# Threonylcarbamoyl-AMP Synthase: A Binder Design Workshop

The target is threonylcarbamoyl-AMP synthase, from a metazoan.

Target sequence: MEHIYKLKGDNDEYVVEKAICSLNNDQVIAVPTDTIYGVAALAQSKTGVEKLYNIKNRQKEKAIAICVGSIEDVKRWCLVTISDNVLEDLLPGPVTLVFQRSSLLNSYLNPTSNSIGVRIPKCAFIQTLAQKCQQPIALTSANISSAMSSLDIKEFEELWPKLDLIVDGGTLGSSEQSRLGSTVVDLTKEGEFTIIREGCAYNEVVNILHKYGFKNSNK

Starting binder sequence: SLMEKLGAKSDRELAIAADRSIVAIHDKYAKTDPRFKEFFEELQKKGLSHEAFYEEVEEWLKENLGVSN

The predicted pose of the binder on its target:
């Protein structure tokens, strides 16, 4: 049964607790992020991850990112190639960092890949949620695979019956550019980066990486 | 110390070495011992560091299979 909880500022802690309860029961929920709406399950829940794949009608070779609540959690769930200073300049933000995955991650998440994309979105709700869950949140866009990314909960109404809880953060983003989602950067090789997807904040991400002497290996 | 045992000189090297050891242990036991498989999957939910995870795995092997690493 779907439940819609609108974020009002003064009730955000209550909504976080409702979301935690749903995630801990191996359910899938919709959440706002710093760019687009996402659907989420606990990354370490086989049942939750399988529900995510089913909702997206998604082949398991297509990657789903994780959301964590701190730089220490990035290092817990990923084999990180960059220093804390670089991580702190990039995160939180509308960027997905791809590293080699930790063996601690659920093998049912992205089962055909040794890589994992990790985010700390610049969004207080999901940061608090991730911090309180104390495990990574599997996160992907709230849409059917062929549809546009969603900026408002009304844009994914056909998914609502498949969601245990919907967190309504209002209409996201300042423009249609927000539909691009995060910039995805591959950092699996020390000292190098490859841009996998140009999204929000692309120039800022590249500028930060150049500031630290990383080489763009898109060639 | 775990750094000495795994030959690591930094926290980053320790995490990588612990992860490598965890993979090797999982490959050896997870397919053939359903108690280990269940233990490992439950341990993955706890949000431990690589070092703490590795130590929990070693303790489980010692207590349940009599194996030391």
């Amino acid at each position: 049964m779907e439940h819609i909880y609108k974020l009002k500022g003064d009730n955000d802690e209550y909504v976080v607790e409702k979301a935690i309860c749903s995630l801990n029961n191996d359910q899938v929920i919709a959440v706002p992020t710093d760019t687009i709406y996402g659907v989420a399950a606990l990354a370490q829940s086989k049942t939750g991850v399988e529900k995510l794949y089913n909702i997206k009608n998604r082949q398991k070779e297509k990657a789903i990112a994780i959301c964590v609540g701190s730089i220490e959690d990035v290092k817990r769930w990923c084999l990180v190639t960059i220093s804390d200073n670089v991580l702190e300049d990039l995160l939180p933000g509308p960027v997905t960092l791809v590293f080699q995955r930790s063996s601690l991650l659920n093998s049912y998440l992205n089962p055909t890949s040794n890589s994992i994309g990790v985010r700390i979105p610049k969004c207080a709700f999901i940061q608090t949620l991730a911090q309180k869950c104390q495990q990574p949140i599997a996160l992907t866009s709230a849409n059917i695979s062929s549809a546009m990314s969603s900026l408002d909960i009304k844009e994914f109404e056909e998914l609502w019956p498949k969601l245990d809880l919907i967190v309504d953060g209002g209409t996201l983003g300042s423009s249609e550019q927000s539909r691009l989602g995060s910039t995805v950067v591959d950092l699996t090789k020390e000292g190098e980066f490859t841009i996998i997807r140009e999204g929000c904040a692309y120039n800022e991400v590249v500028n930060i990486l150049h500031k630290y002497g990383f080489k763009n290996s898109n060639k | 110390s775990l750094m000495e045992k795994l030959g690591a000189k930094s926290d980053r090297e320790l995490a990588i070495a612990a992860d490598r050891s965890i993979v090797a242990i999982h490959d050896k036991y997870a397919k053939t011992d359903p108690r280990f498989k269940e233990f490992f999957e439950e341990l993955q939910k706890k949000g431990l560091s690589h070092e703490a995870f590795y130590e929990e795995v070693e303790e489980w092997l010692k207590e349940n299979l009599g194996v030391s690493n």

Every structure and every outcome below is computed by a structure prediction model; none has been tested at the bench.

## Val23→Leu

Q: What does Val23→Leu, a substitution in helix 2 of the binder, do to the affinity of the starting design, our first reference, for the target?

A: Affinity is predicted to increase, by a large margin. Val23 only grazes the target's Ser103, while Leu23 packs against both Leu79 and Ser103 of the target. The likely reason is size: the longer greasy side chain covers more of the nonpolar Leu79. Elsewhere, binder Arg12 gives up its salt bridge with the target's Glu190 and lies along Lys75, a like charge, so not every change looks favorable. The mutant becomes the reference.

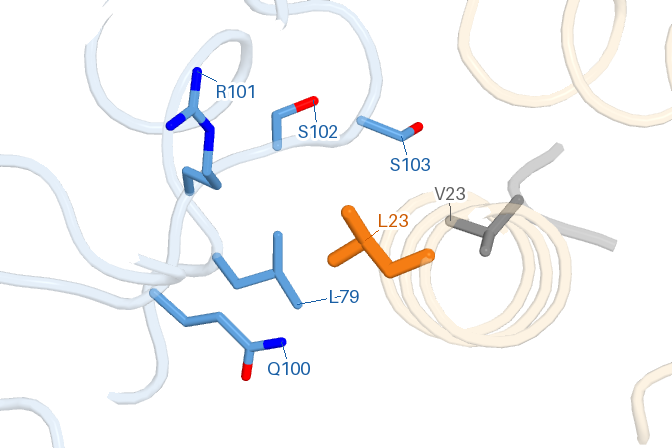
Close-up of Val23→Leu in the binder, old side chain gray and new one orange, with target residues Leu79, Gln100, Arg101, Ser102 and Ser103 in blue. In every panel, a dashed line is a polar contact in that particular model; the description keeps to bonds found in a majority of the models.

## Asp19→Glu

Q: If Asp19→Glu went into helix 2 of the binder, would the complex with the target be more or less stable?

A: Much less stable, according to the prediction. Asp19 hydrogen-bonds to the target's Ser102 and Ser103, including the backbone of Ser103. Glu19 keeps the charge and the bonds to Ser103 but loses the one to Ser102. Around it, binder Leu23 no longer packs on the target's Leu79, and binder His50 loses its own bond to Ser102. Probably the longer acid fits less well among these small serines. The reference stays.

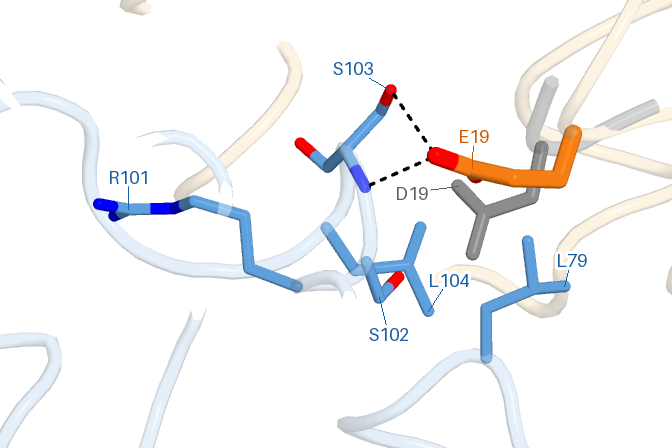
Close-up of Asp19→Glu in the binder, with target residues Leu79, Arg101, Ser102, Ser103 and Leu104.

## Gln44→Tyr

Q: Which tag suits the Gln44→Tyr mutant, changed in helix 3 of the binder: better, worse or tie?

A: Worse, and by a wide predicted margin. In the reference, the side chain of binder Gln44 hydrogen-bonds to the target's backbone at Ser103, Leu105 and Ser107, bonds to Ser107 itself, and packs on Asn106. With Tyr44 the model settles on no reliable placement, so there are no new contacts to read. A plausible reason is that the bulky aromatic ring cannot replace the amide's several polar bonds. The reference stays.

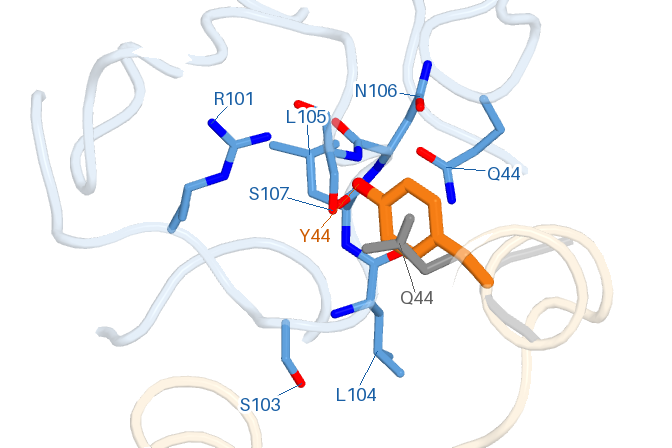
Close-up of Gln44→Tyr in the binder, the mutant laid onto the earlier design's pose, with target residues Gln44, Arg101, Ser103, Leu104, Leu105, Asn106 and Ser107.

## Arg20→Phe

Q: Is it true that Arg20→Phe, in helix 2 of the binder, would leave binding to the target unaffected?

A: No, binding is predicted to drop sharply. This is surprising from the contacts alone, since binder Arg20 makes only light contact with the target's Leu79 and Thr81. The mutant has no dependable predicted pose, so the structure does not show what goes wrong. Trading a charged side chain for a greasy aromatic one may simply not suit this edge of the interface. The reference stays.

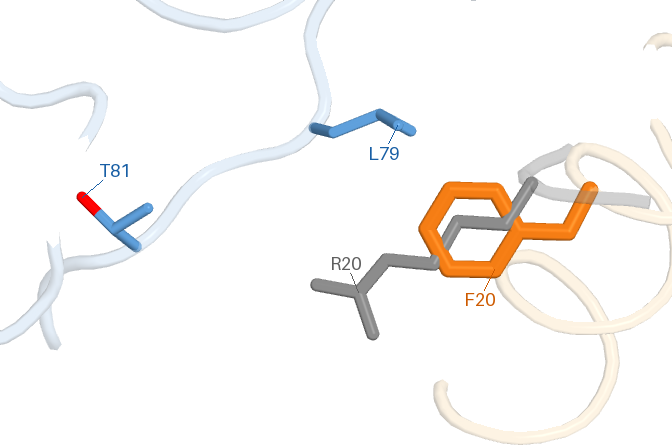
Close-up of Arg20→Phe in the binder, with target residues Leu79 and Thr81.

## Leu23→Ser

Q: How does Leu23→Ser, in helix 2 of the binder, affect affinity for the target?

A: Affinity is predicted to decrease greatly. Leu23 packs on the target's Leu79 and Ser103; Ser23 keeps only a faint touch on Ser103. Other binder residues gain contacts, with His50 now packing on Leu79 and Gln44 on Leu104, but these do not rescue the mutant. The inference is that a small polar side chain cannot supply the nonpolar surface that leucine offers. The reference stays.

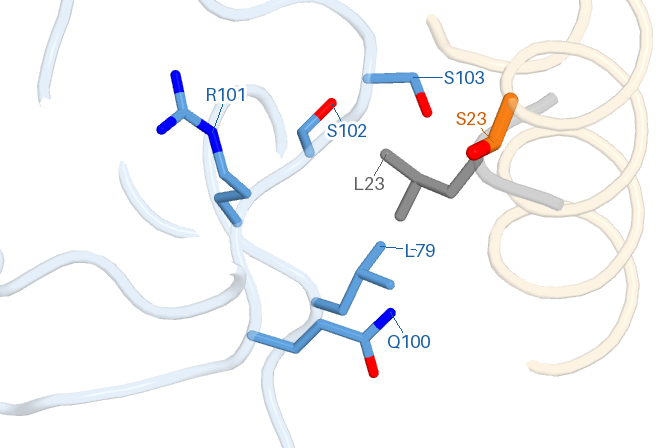
Close-up of Leu23→Ser in the binder, with target residues Leu79, Gln100, Arg101, Ser102 and Ser103.

## Leu48→Glu

Q: Would the complex be more or less stable with Leu48→Glu, in the loop before helix 4 of the binder?

A: Far less stable, the model predicts. Leu48 meets the target through its backbone, which hydrogen-bonds to Arg76. In the mutant that bond passes to the backbone of neighboring binder Gly47, and Glu48 has only slight contact with the target's Arg76 and Leu104. An acid near an arginine might be expected to help, so the contacts do not explain the size of the loss. The reference stays.

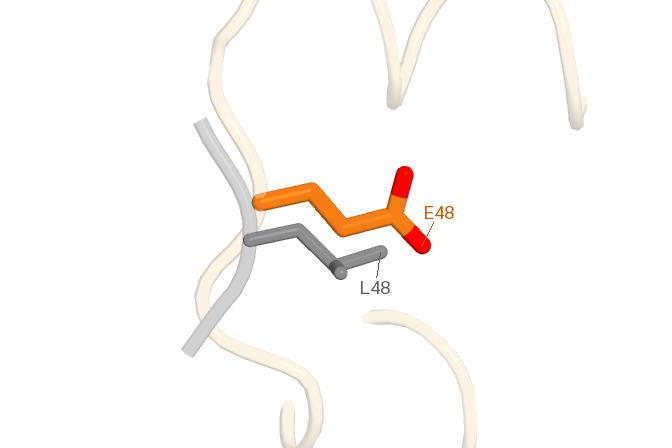
Close-up of Leu48→Glu in the binder; no target residue is close enough to be drawn.

## Phe53→Leu

Q: Better, worse or tie: which tag fits the Phe53→Leu mutant, changed in helix 4 of the binder?

A: Worse, by a plain predicted margin. Phe53 packs on the target's Leu104. Leu53 still does, and adds Ser103, but binder Leu23 loses its packing on the target's Leu79. One reading is that the smaller, non-aromatic side chain fills the space beside Leu104 less fully. The reference stays.

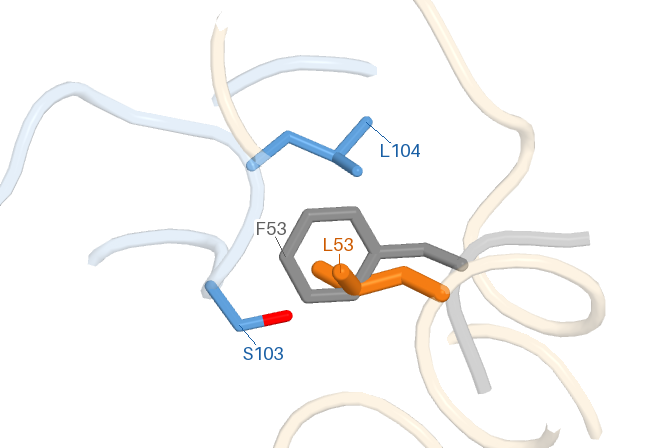
Close-up of Phe53→Leu in the binder, with target residues Ser103 and Leu104.

## Leu23→Ile

Q: Does Leu23→Ile, in helix 2 of the binder, leave binding to the target essentially unaffected?

A: No, binding is predicted to fall a long way. The two side chains are equally greasy and equal in size, yet the whole pose shifts. Ile23 packs on the target's Arg76 and Leu104 instead of Leu79 and Ser103, and binder Arg12 loses its hydrogen bond to the backbone of the target's Val80. Since size and polarity match, the shape of the side chain probably matters here. The reference stays.

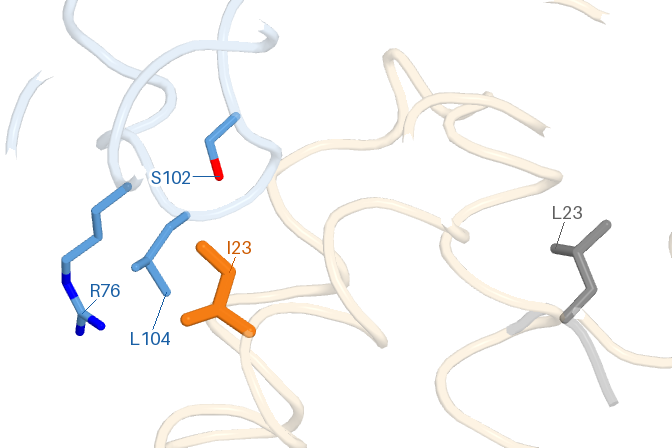
Close-up of Leu23→Ile in the binder, the old binder laid onto the new pose, with target residues Arg76, Ser102 and Leu104.

## Glu51→Pro

Q: What is the effect of Glu51→Pro, in helix 4 of the binder, on affinity for the target?

A: Affinity is predicted to increase. Neither Glu51 nor Pro51 holds a steady contact with the target. The visible change is in helix 3, where binder Glu41 now packs on the target's Tyr108 and hydrogen-bonds to it. Whether that accounts for the gain is unclear; the contacts at position 51 itself do not explain it. The mutant becomes the reference.

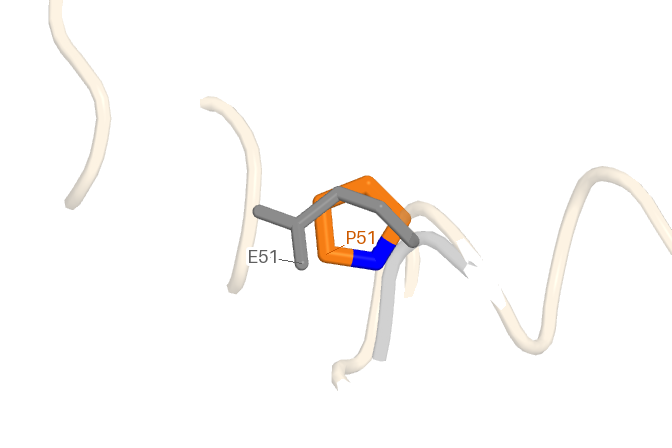
Close-up of Glu51→Pro in the binder; no target residue is close enough to be drawn.

## Leu23→Val

Q: With Pro51 in place, would Leu23→Val, in helix 2 of the binder, make the complex more or less stable?

A: Much less stable, by prediction. Leu23 packs on the target's Ser103, and Val23 hardly reaches it. The pose shifts: binder Arg12 regains its salt bridge with the target's Glu190, but binder Asp19 loses its contacts with Ser102. The shorter side chain probably leaves this spot underfilled, and the regained salt bridge does not make up for it. The reference stays.

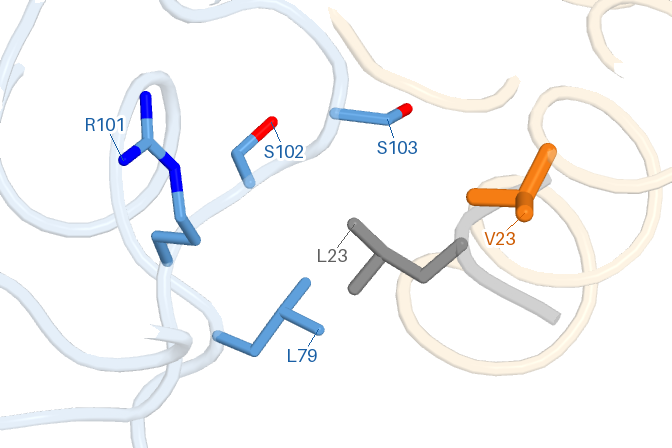
Close-up of Leu23→Val in the binder, with target residues Leu79, Arg101, Ser102 and Ser103.

## Asp19→His

Q: How should the Asp19→His mutant, changed in helix 2 of the binder, be tagged: better, worse or tie?

A: Worse, with a large predicted loss. Asp19 hydrogen-bonds to the target's Ser102 and Ser103. His19 gives up those bonds and, in a shifted pose, bonds to the backbone of the target's Lys75 and Cys78 while packing on Arg76, Leu79 and Ser102. More contacts do not mean a better mutant here. A likely factor is the lost negative charge, which suits a serine-rich patch with basic residues nearby. The reference stays.

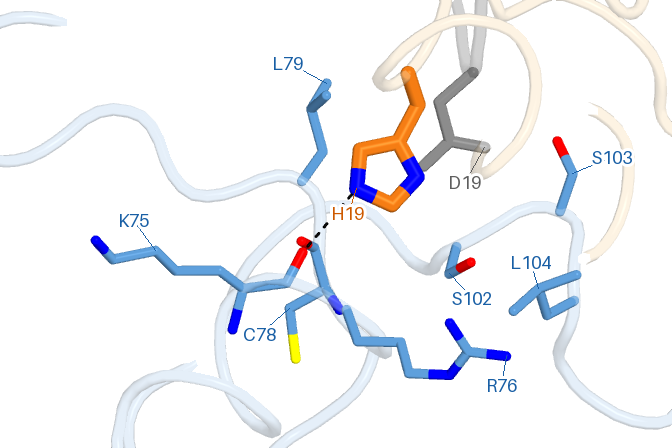
Close-up of Asp19→His in the binder, with target residues Lys75, Arg76, Cys78, Leu79, Ser102, Ser103 and Leu104.

## Glu41→Leu

Q: Is it true that Glu41→Leu, in helix 3 of the binder, would leave binding to the target unaffected?

A: Yes, binding is predicted to be about the same. Glu41 packs on the target's Tyr108 and hydrogen-bonds to it; Leu41 keeps the packing and loses the bond. That bond therefore seems to be worth little, or the greasier contact offsets it. The reference stays, with Glu41.

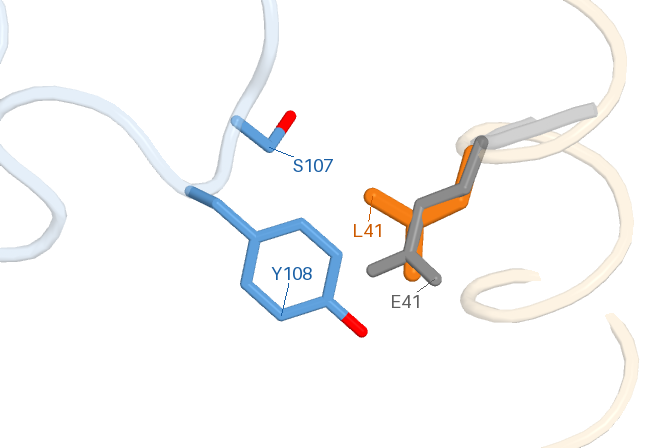
Close-up of Glu41→Leu in the binder, with target residues Ser107 and Tyr108.

## Ile22→Thr

Q: What happens to affinity for the target when Ile22→Thr goes into helix 2 of the binder?

A: Affinity is predicted to increase. Both Ile22 and Thr22 pack on the target's Ser103, so the contact itself barely changes, and binder Glu41 even loses its hydrogen bond to the target's Tyr108. Perhaps the more polar threonine is simply more at ease beside a serine, though the contacts do not prove it. The mutant becomes the reference.

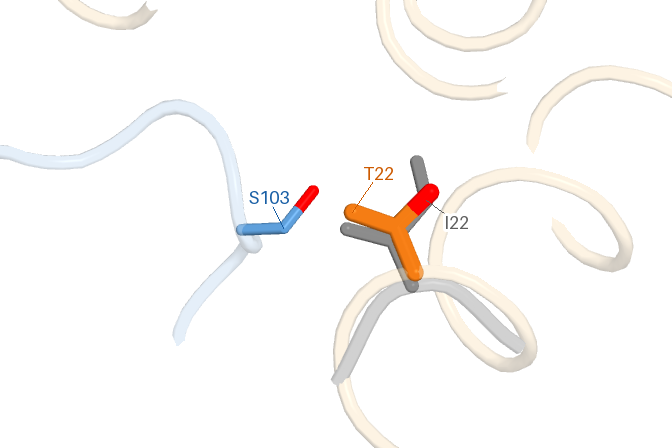
Close-up of Ile22→Thr in the binder, with target residue Ser103.

## Gln44→Met

Q: Would Gln44→Met, in helix 3 of the binder, give a more or less stable complex?

A: Far less stable, as modelled. Binder Gln44 uses its side chain to hydrogen-bond to the target's Ser107 and to the backbone of Ser103, Leu105 and Ser107, while its own backbone bonds to the target's Gln44. Met44 yields no trustworthy pose. Methionine is close to glutamine in length but lacks the amide, so the missing polarity is the likely problem. The reference stays.

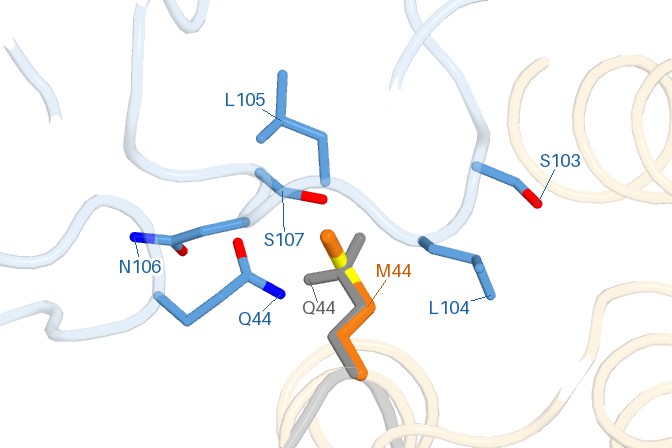
Close-up of Gln44→Met in the binder, the mutant laid onto the earlier design's pose, with target residues Gln44, Ser103, Leu104, Leu105, Asn106 and Ser107.

## Asp19→Tyr

Q: Which tag belongs to the Asp19→Tyr mutant, changed in helix 2 of the binder: better, worse or tie?

A: Worse, again by a large predicted margin. Asp19 hydrogen-bonds to the target's Ser102 and Ser103, and the model finds no convincing pose for Tyr19. A large, uncharged ring probably cannot stand in for a compact acid at this spot. The reference stays.

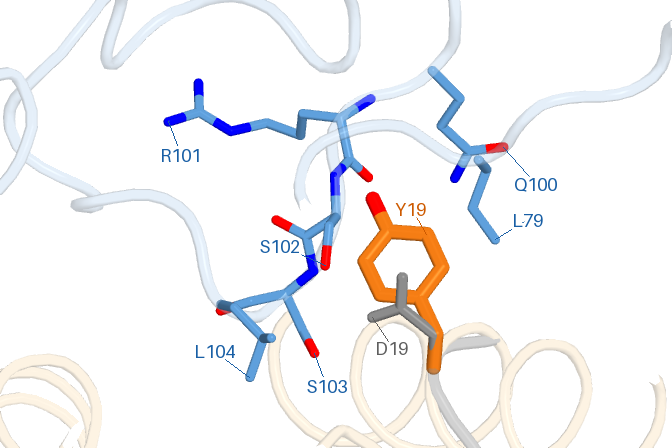
Close-up of Asp19→Tyr in the binder, the mutant laid onto the earlier design's pose, with target residues Leu79, Gln100, Arg101, Ser102, Ser103 and Leu104.

## The Final Design

The overall best is the starting design with Val23→Leu + Glu51→Pro + Ile22→Thr, predicted to bind far better than the start.

Final binder sequence: SLMEKLGAKSDRELAIAADRSTLAIHDKYAKTDPRFKEFFEELQKKGLSHPAFYEEVEEWLKENLGVSN

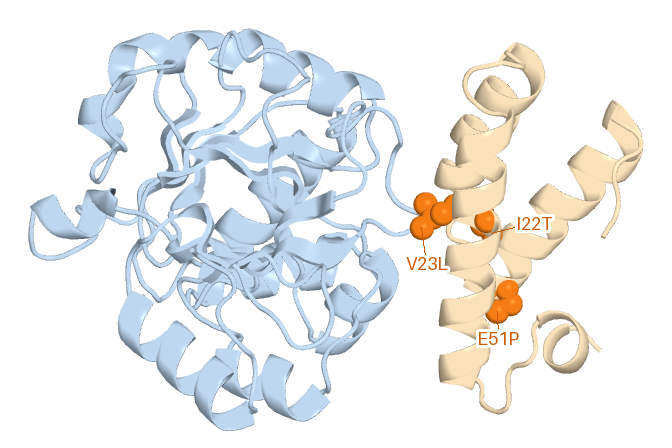
The whole final complex, target pale blue and binder pale orange, with the side chains that differ from the start as orange spheres.

## What This Target Wants from a Binder

The predictions favor a binder that meets the target's serine-rich loop, Ser102 to Ser107, with precise polar groups and sets a few greasy side chains beside them. Position 19 wants a short acid: glutamate, histidine and tyrosine all fare far worse than aspartate. Position 44 wants glutamine, whose amide bonds along the loop's backbone; tyrosine and methionine both lose heavily.

Position 23 wants leucine specifically. Valine and serine are too small, and isoleucine, though equal in size, shifts the pose. Position 53 favors phenylalanine over leucine beside the target's Leu104.

Other lessons rest on single trials. Keep arginine at 20 rather than phenylalanine, and leucine at 48 rather than glutamate, although the contacts do not fully say why. Threonine at 22 and proline at 51 are predicted to help, also without a clear contact to credit. Position 41 tolerates either glutamate or leucine. Arg12 and His50 touch the target too, but no substitution tests them.

Above all, avoid swapping the polar anchors at 19 and 44 for bulky or greasy side chains, and do not judge a mutant by its number of contacts: several gain new ones and are still predicted to bind worse.